# Minibinder design against a Sphingomonas EthD domain-containing protein

A glutamine stands out from one helix of the EthD domain-containing protein from Sphingomonas, offering a polar amide beside a surface rich in methionine, alanine and proline. The designs described here were 80-residue minibinders that laid two helices across this site. All structures and binding effects were predicted by computation, and none was measured in a laboratory.

Target sequence: MIVVSVMYGPDARFDEDYYLATHMPLVRERWHGLLSDARVLKGLPAPDGAKPAYQIMAELTFPSPAELQQAMGGPHAAEIMADIANFTDARPVMQVSSLID

Starting binder sequence: SLEKLKEFLTIFFFALFRVALLLKESNGDKEAIEISKKYTKSAVKNFHKYLSKFYGPEEAKKIVKEKFKEAEEEFKKANQ

Modelled complex:
Amino acid sequence: MIVVSVMYGPDARFDEDYYLATHMPLVRERWHGLLSDARVLKGLPAPDGAKPAYQIMAELTFPSPAELQQAMGGPHAAEIMADIANFTDARPVMQVSSLID
Amino acid sequence: SLEKLKEFLTIFFFALFRVALLLKESNGDKEAIEISKKYTKSAVKNFHKYLSKFYGPEEAKKIVKEKFKEAEEEFKKANQ
Repeated sequence: MIVVSVMYGPDARFDEDYYLATHMPLVRERWHGLLSDARVLKGLPAPDGAKPAYQIMAELTFPSPAELQQAMGGPHAAEIMADIANFTDARPVMQVSSLID
Repeated sequence: SLEKLKEFLTIFFFALFRVALLLKESNGDKEAIEISKKYTKSAVKNFHKYLSKFYGPEEAKKIVKEKFKEAEEEFKKANQ
């Protein structure tokens, strides 16, 4: 399993309603058959009240690197990336990870 | 905005190079390398097509080429 983490810093505008009602449904629909899971995590403050490193994190799970390459090289990636500006001013941080358990 | 899309292209291409490296390290297979080249070319073509709707084909080509080169340079530094 390959997980793509897309993370948004705590200091930028983030429209959670648009993200959950429009952006994530778009992602799930356009990459249907390629994604095995898609989850959204909201960052919580640290015990000392510090802002989390990321206010929102998406975890996009693919069965293998092949499905991820098909998604990234497919006809929908540009539309999905273009939609980011509709919910945030943050420059997203992307990390590709392997599931190891 | 489309200006934000231009900023995000570098991030996208960097991630694409990361996936290609992961496949190479996992398999080292000639077929896996050719598949990675295929999807990289397809991604470039798809972003060019999308941006051409808004900037025209020549400016869209310039943008994609610039961001691809920028990501390639950043990736090389990160994986020295």

Binder helix 1 ran from target A85, past M81 and M72, to P65, while helix 2 lay along target Q69, G73 and A78. Each candidate was made by mutating the reference, meaning the best binder up to that point, and was compared with it.

## The M81 patch and the G73 turn

Candidate 1 combined S1L, L16M, A43H and Y50N, and predicted binding was much weaker. In the starting design, binder L16 rested on target M72 and binder Y50 covered target A78 and A82, while positions 1 and 43 only grazed the target. The candidate could not be placed with confidence. Losing the tyrosine ring or crowding a histidine against target M72 and G73 may have contributed, but the mutations could not be separated.

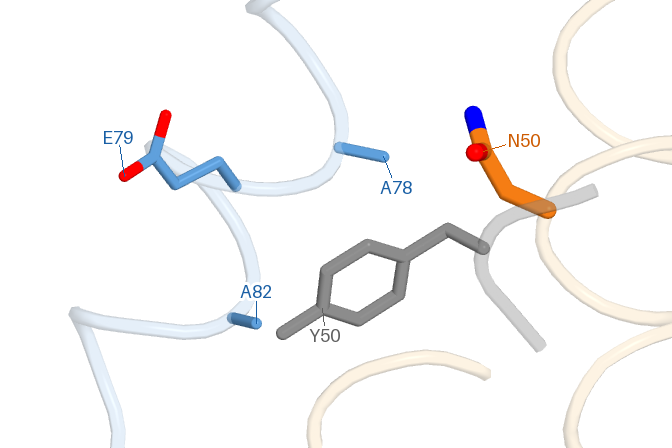
Y50N beside target A78, E79 and A82, with the old side chain in gray, the new one in orange and target residues in blue. Here and below, any dashes link polar atoms that lie close in one sampled model; the text goes by what most predictions agree on, which may be fewer bonds.

Candidate 2 carried L5Q alone, and the predicted effect was negative. The leucine had lain against target M81 and A82, whereas the glutamine reached only A82. Binder K4 also lost its contact with target A85. A polar amide was probably a poor substitute for leucine against the methionine.

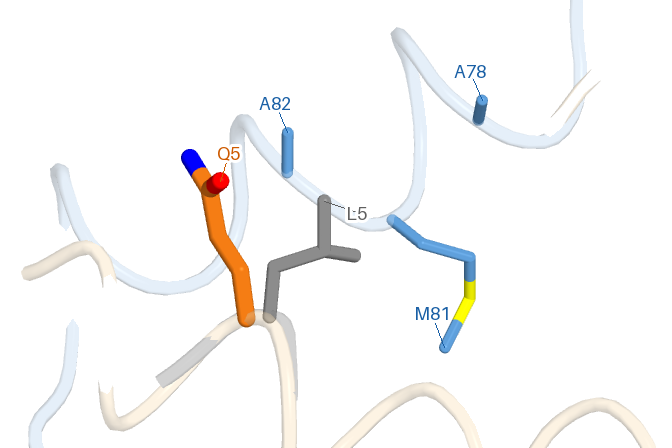
L5Q with target A78, M81 and A82.

With S42R, candidate 3 left predicted affinity about the same. The serine had hydrogen-bonded to the backbone of target G73, and the arginine lay against that glycine instead. Either the bond was worth little or the new contact made up for it. The starting design remained the reference.

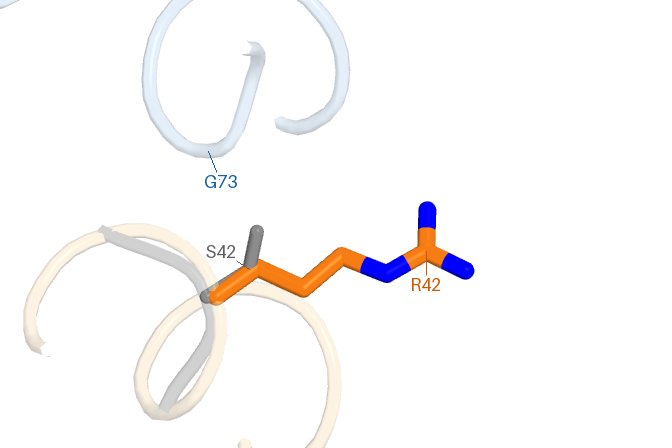
S42R next to target G73.

Candidate 4 paired L5I with F47A and was expected to be a weaker binder. The phenylalanine had spanned target A77, A78 and M81, but the alanine scarcely reached A78. Isoleucine at binder position 5 kept target A82 and lost M81. Binder N46 picked up target P75, and binder K4 lost A85. Both mutations withdrew nonpolar surface from target M81, a plausible cause of the decline.

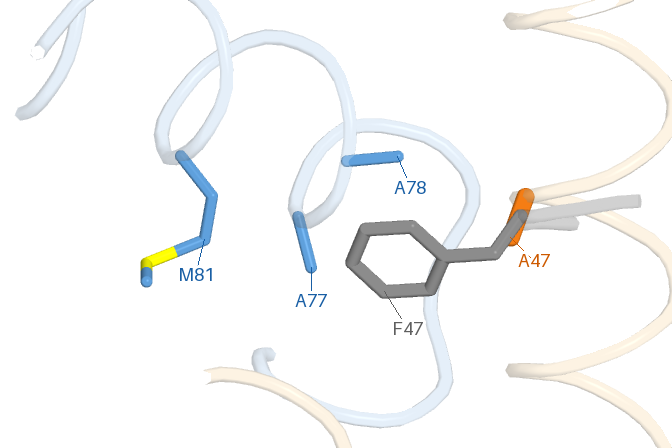
F47A with target A77, A78 and M81.

## Around Q69

Candidate 5 introduced A20N, and predicted affinity increased sharply. The alanine had been almost out of reach of target Q69, and the asparagine formed a hydrogen bond to it. Binder L23 also gained contact with target A66. Amides can both donate and accept hydrogen bonds, and this short one apparently had the right reach to meet the glutamine. This candidate became the reference.

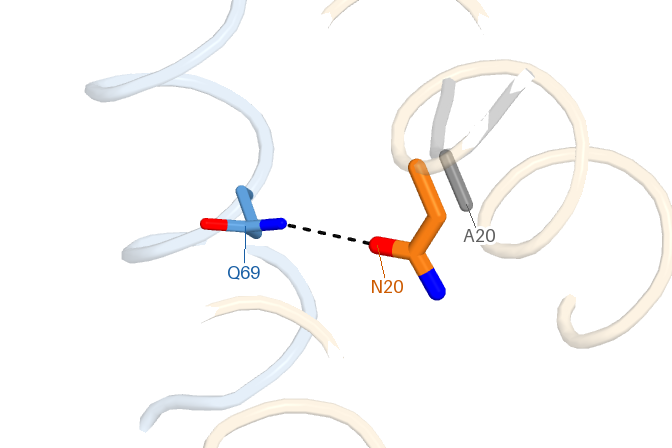
A20N facing target Q69.

For candidate 6, with F12D, L16Q, L22K and S42A, the predicted effect was strongly negative. In the reference, binder F12 sat on target M72, A77 and M81, binder L16 on M72 and binder L22 on P65, while binder S42 bonded to the G73 backbone. No reliable binding arrangement emerged for the candidate. Placing charged and polar groups against methionines was a likely cost, although no single mutation could be blamed.

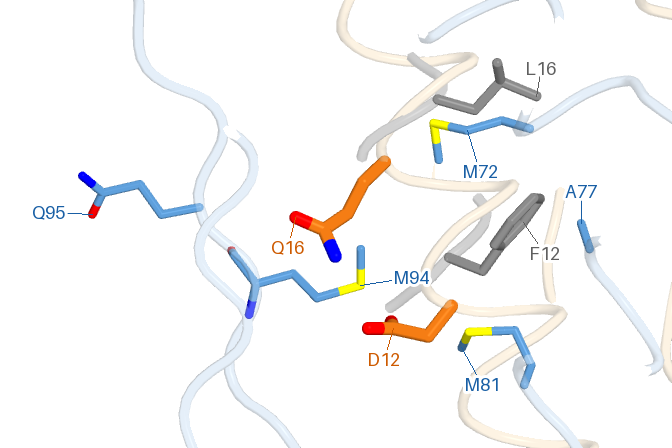
F12D and L16Q, laid onto the earlier design's pose, with target M72, A77, M81, M94 and Q95.

Candidate 7 brought together L23W, Y39N, F47Y and Y50H, and it was expected to be a far weaker binder. Binder L23 had covered target P65, A66 and Q69, and binder Y39 had lain along Q69, Q70 and G73. Binder F47 and Y50 had covered the target surface around A78. The candidate's position on the target was uncertain, so its contacts offered no explanation. Tryptophan may have been too bulky, or the more polar helix 2 may have fitted poorly.

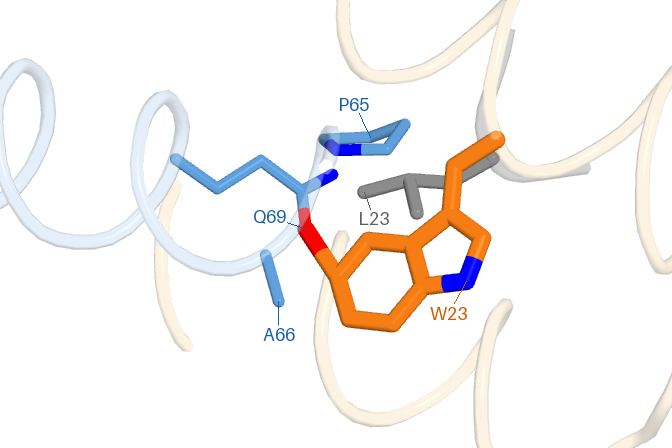
L23W with target P65, A66 and Q69.

Candidate 8 carried L23F and Y39I, and predicted binding was stronger. The phenylalanine met target P65, A66 and Q69, just as the leucine had. The isoleucine kept target Q69 and Q70 but gave up G73. With no new partners, the gain may have come from a closer fit, since a flat aromatic ring can sit well against proline. Neither mutation was tried alone, and both passed into the new reference.

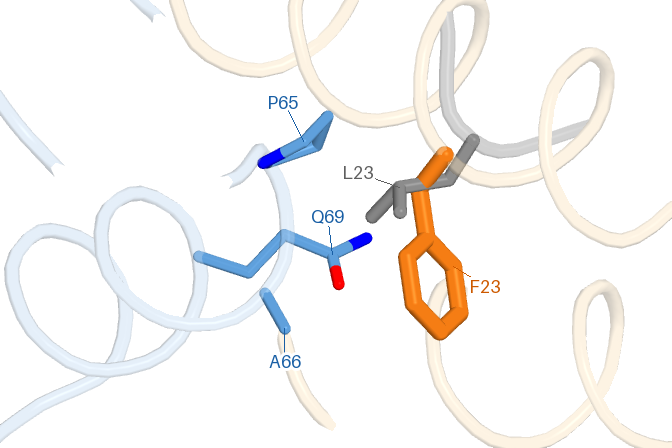
L23F with target P65, A66 and Q69.

In candidate 9, N20K and F23A decreased predicted affinity by a wide margin. The lysine lost the hydrogen bond to target Q69 and hardly met that residue, and the alanine only brushed target P65 and Q69. Binder V19 and L22 also came away from P65. New contacts from binder V19 to target V96 and from binder S42 to target G73 evidently did not compensate. The result suggested that this end relied on the amide, on bulk over the proline, or on both.

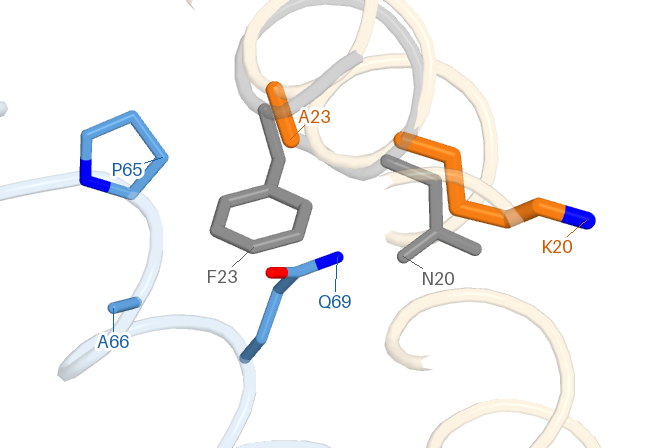
F23A and N20K with target P65, A66 and Q69.

## The T88 to M94 edge and the binder's outer face

Candidate 10 carried K4H, and the predicted effect was neutral. The lysine had touched target A85 and hydrogen-bonded to the backbone of target D89. The histidine simply lay against D89, so the lysine's contacts seemed dispensable. The reference was unchanged.

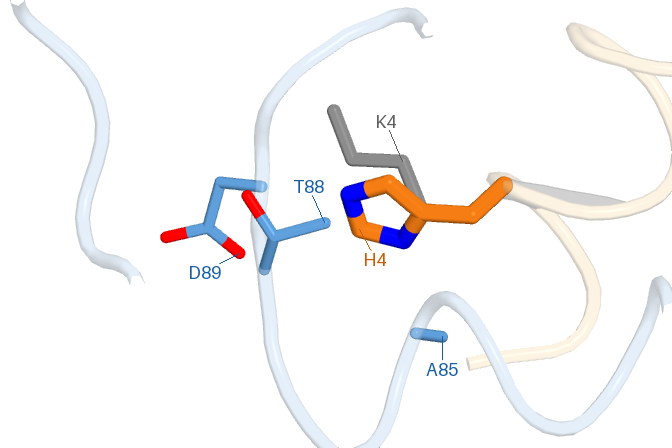
K4H near target A85, T88 and D89.

Candidate 11 combined K4H with F8L, S26E and K65E, and the predicted effect was positive. Here the histidine lay against target I84, A85 and D89 and hydrogen-bonded to the backbone of T88 and A90. Leucine at binder position 8 kept the phenylalanine's contacts with target M81, I84 and P92. Binder E26 rested on target P65, which the serine had only skimmed, and binder A15 gained target M94. Binder position 65, on helix 3, stayed clear of the target.

Because K4H alone had been neutral, the gain appeared to need at least one of the other mutations. The smaller leucine, a helical turn away, may have let the histidine settle into the target loop. All four mutations were carried forward in the new reference.

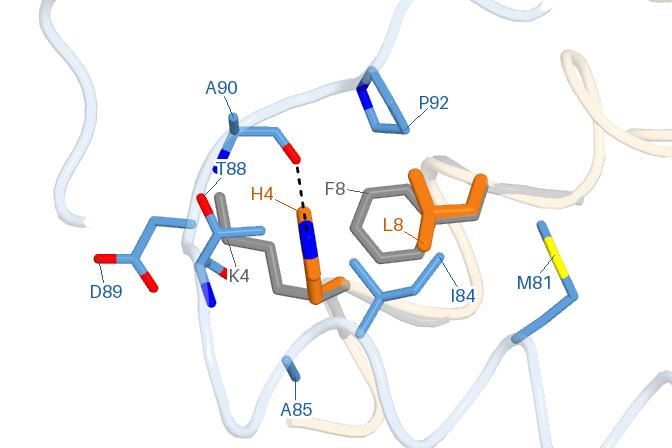
K4H and F8L with target M81, I84, A85, T88, D89, A90 and P92.

With L5F, I11N, F12Q and I39V, candidate 12 was expected to be a weaker binder. Binder Q12 kept target M81 but lost M72 and A77, and binder V39 lost target Q70. Binder N11 traded nonpolar contact with target R91 and M94 for hydrogen bonds to R91 and the P92 backbone. Binder F5 added target A78 and binder L9 reached M81, while binder H4 lost its bond to T88 and binder A15 left M94. The missing ring at position 12 was a plausible cost that the added contacts did not repay.

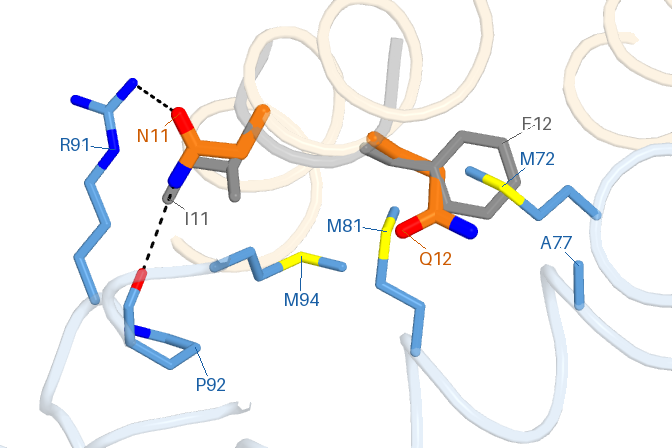
F12Q and I11N with target M72, A77, M81, R91, P92 and M94.

Candidate 13, L2I, made no appreciable difference to predicted binding. Neither side chain held a lasting contact with the target, so this exchange of similar nonpolar residues had little to act on. It was not kept.

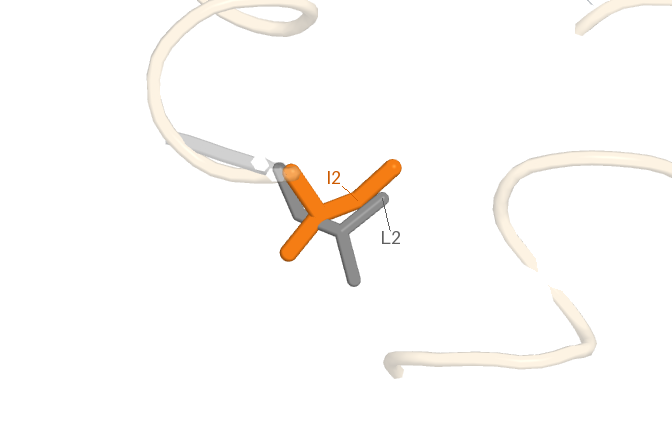
L2I, with no target residue close enough to be drawn.

Candidate 14 reversed a charge on helix 2 with K45D, and predicted affinity stayed level. Both lysine and aspartate remained off the target. Binder F47 lost its contact with target A77 at no evident cost, and the reference stood.

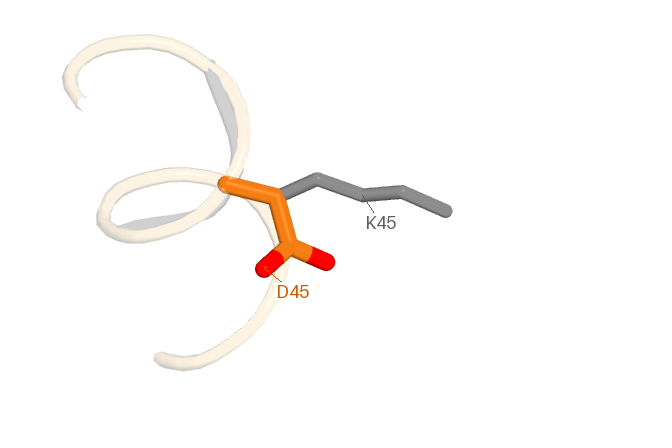
K45D, with no target residue within drawing range.

For candidate 15, with I11D and K76I, predicted binding was essentially unchanged. The isoleucine at binder position 11 had lain on target R91 and M94, and the aspartate formed a salt bridge with R91 instead. Binder position 76 stayed away from the interface. Binder H4 lost its bond to target T88, and binder A15 lost M94. Charged groups give up favorable contact with water when they pair, so the salt bridge may only have offset these losses. Neither mutation was retained.

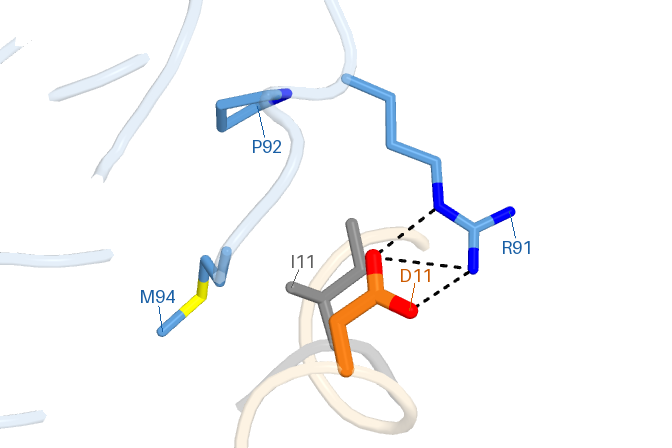
I11D with target R91, P92 and M94.

Candidate 16 carried K6V and A15Q and was expected to bind about as well as the reference. The glutamine kept the alanine's contact with target M94 and added a hydrogen bond to its backbone, while binder position 6 remained out of contact. However, binder H4 lost its bond to target T88 and binder R18 left target V96. The changes may have cancelled out, and the reference was kept.

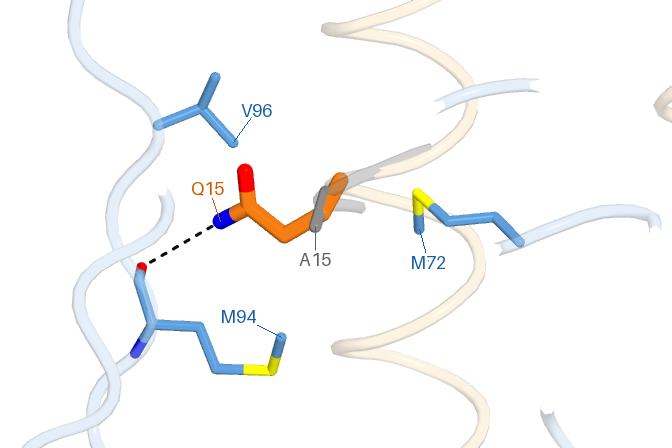
A15Q with target M72, M94 and V96.

## P65 and the V96 strand

In candidate 17, F12L and V19M decreased predicted affinity. The leucine held target M72 and M81 but fell short of A77. The methionine kept target P65 and L68 and reached I2, but lost Q69. Elsewhere, binder E7 formed a salt bridge with target R91, binder L5 reached A78 and binder L16 reached Q69. Binder L8, I11 and A15 lost target I84, R91 and M94, respectively. A smaller residue at position 12 and a longer one at 19 may together have shifted helix 1 into a poorer fit.

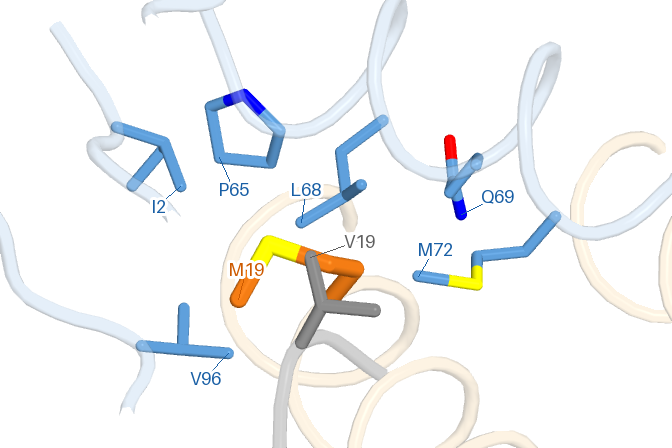
V19M with target I2, P65, L68, Q69, M72 and V96.

Candidate 18 combined E26V and S36R, and predicted binding was much weaker. Binder E26 had rested on target P65 and binder S36 had hydrogen-bonded to target Q69, but neither replacement kept a stable contact. Binder V19 also moved from target P65 to M72. Arginine was probably too long to stand in for serine beside the glutamine, although its share of the loss could not be told from that of the valine.

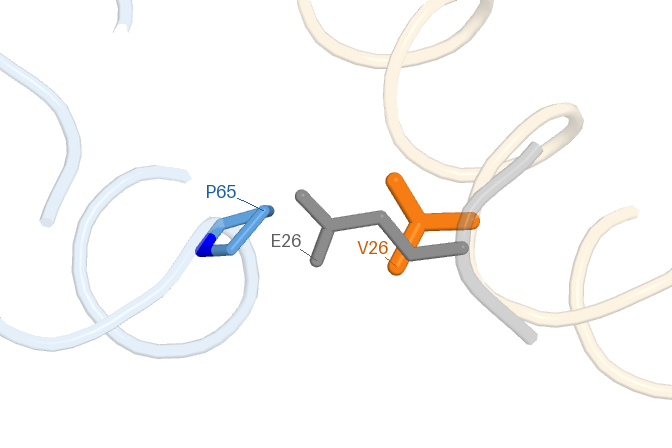
E26V near target P65.

Candidate 19 paired A15Q with E74L, and the predicted effect was neutral. The glutamine again added a backbone hydrogen bond to its contact with target M94, and this time also touched V96. Binder position 74 stayed off the target. Binder E7 formed a salt bridge with target R91 and binder V19 met V96, while binder H4 lost its T88 bond and binder R18 left V96. As before, the contacts were rearranged without a net predicted gain, and neither mutation was kept.

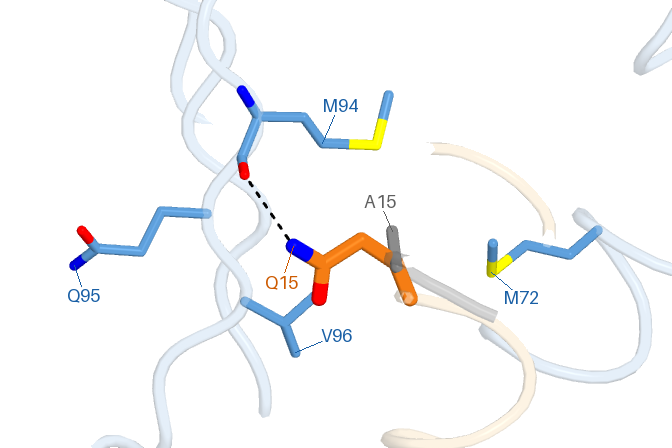
A15Q with target M72, M94, Q95 and V96.

## The whole interface

The best design overall was candidate 11, which differed from the start by K4H, F8L, A20N, L23F, S26E, Y39I and K65E. It was expected to be a far stronger binder than the starting design, and its interface was predicted with confidence.

Final binder sequence: SLEHLKELLTIFFFALFRVNLLFKEENGDKEAIEISKKITKSAVKNFHKYLSKFYGPEEAKKIVEEKFKEAEEEFKKANQ

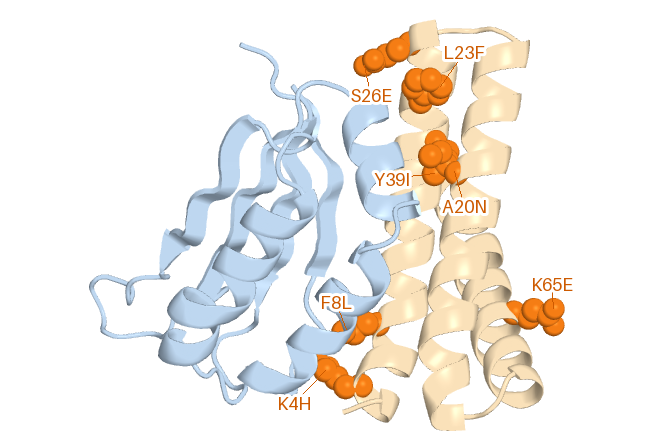
The whole final complex, with the target in pale blue, the binder in pale orange and side chains that differ from the start as orange spheres.

The predictions favored short polar side chains around target Q69. Asparagine at binder position 20 gave the only large gain traced to a single mutation, and serine at 36 also bonded to this glutamine. Candidates with long, positively charged residues at either position fared much worse. Nearby, the favored set was V19, L22, F23 and E26 around target P65, with binder I39 along Q69 and Q70.

Over target M72, A77, M81 and A82, the predictions favored nonpolar cover from binder L5, F12, L16, F47 and Y50. Every candidate that replaced one of these was predicted to bind more weakly, although only L5Q was tested alone. At the adjoining target loop, histidine at binder position 4 was favored in the company of leucine at 8.

Binder positions 11, 15 and 42 tolerated polar or charged replacements, but extra bonds to target R91 or M94 brought no net predicted gain. Overall, the predictions favored keeping the amide partner for Q69 and the bulk over P65, and avoiding smaller or more polar side chains over the methionines.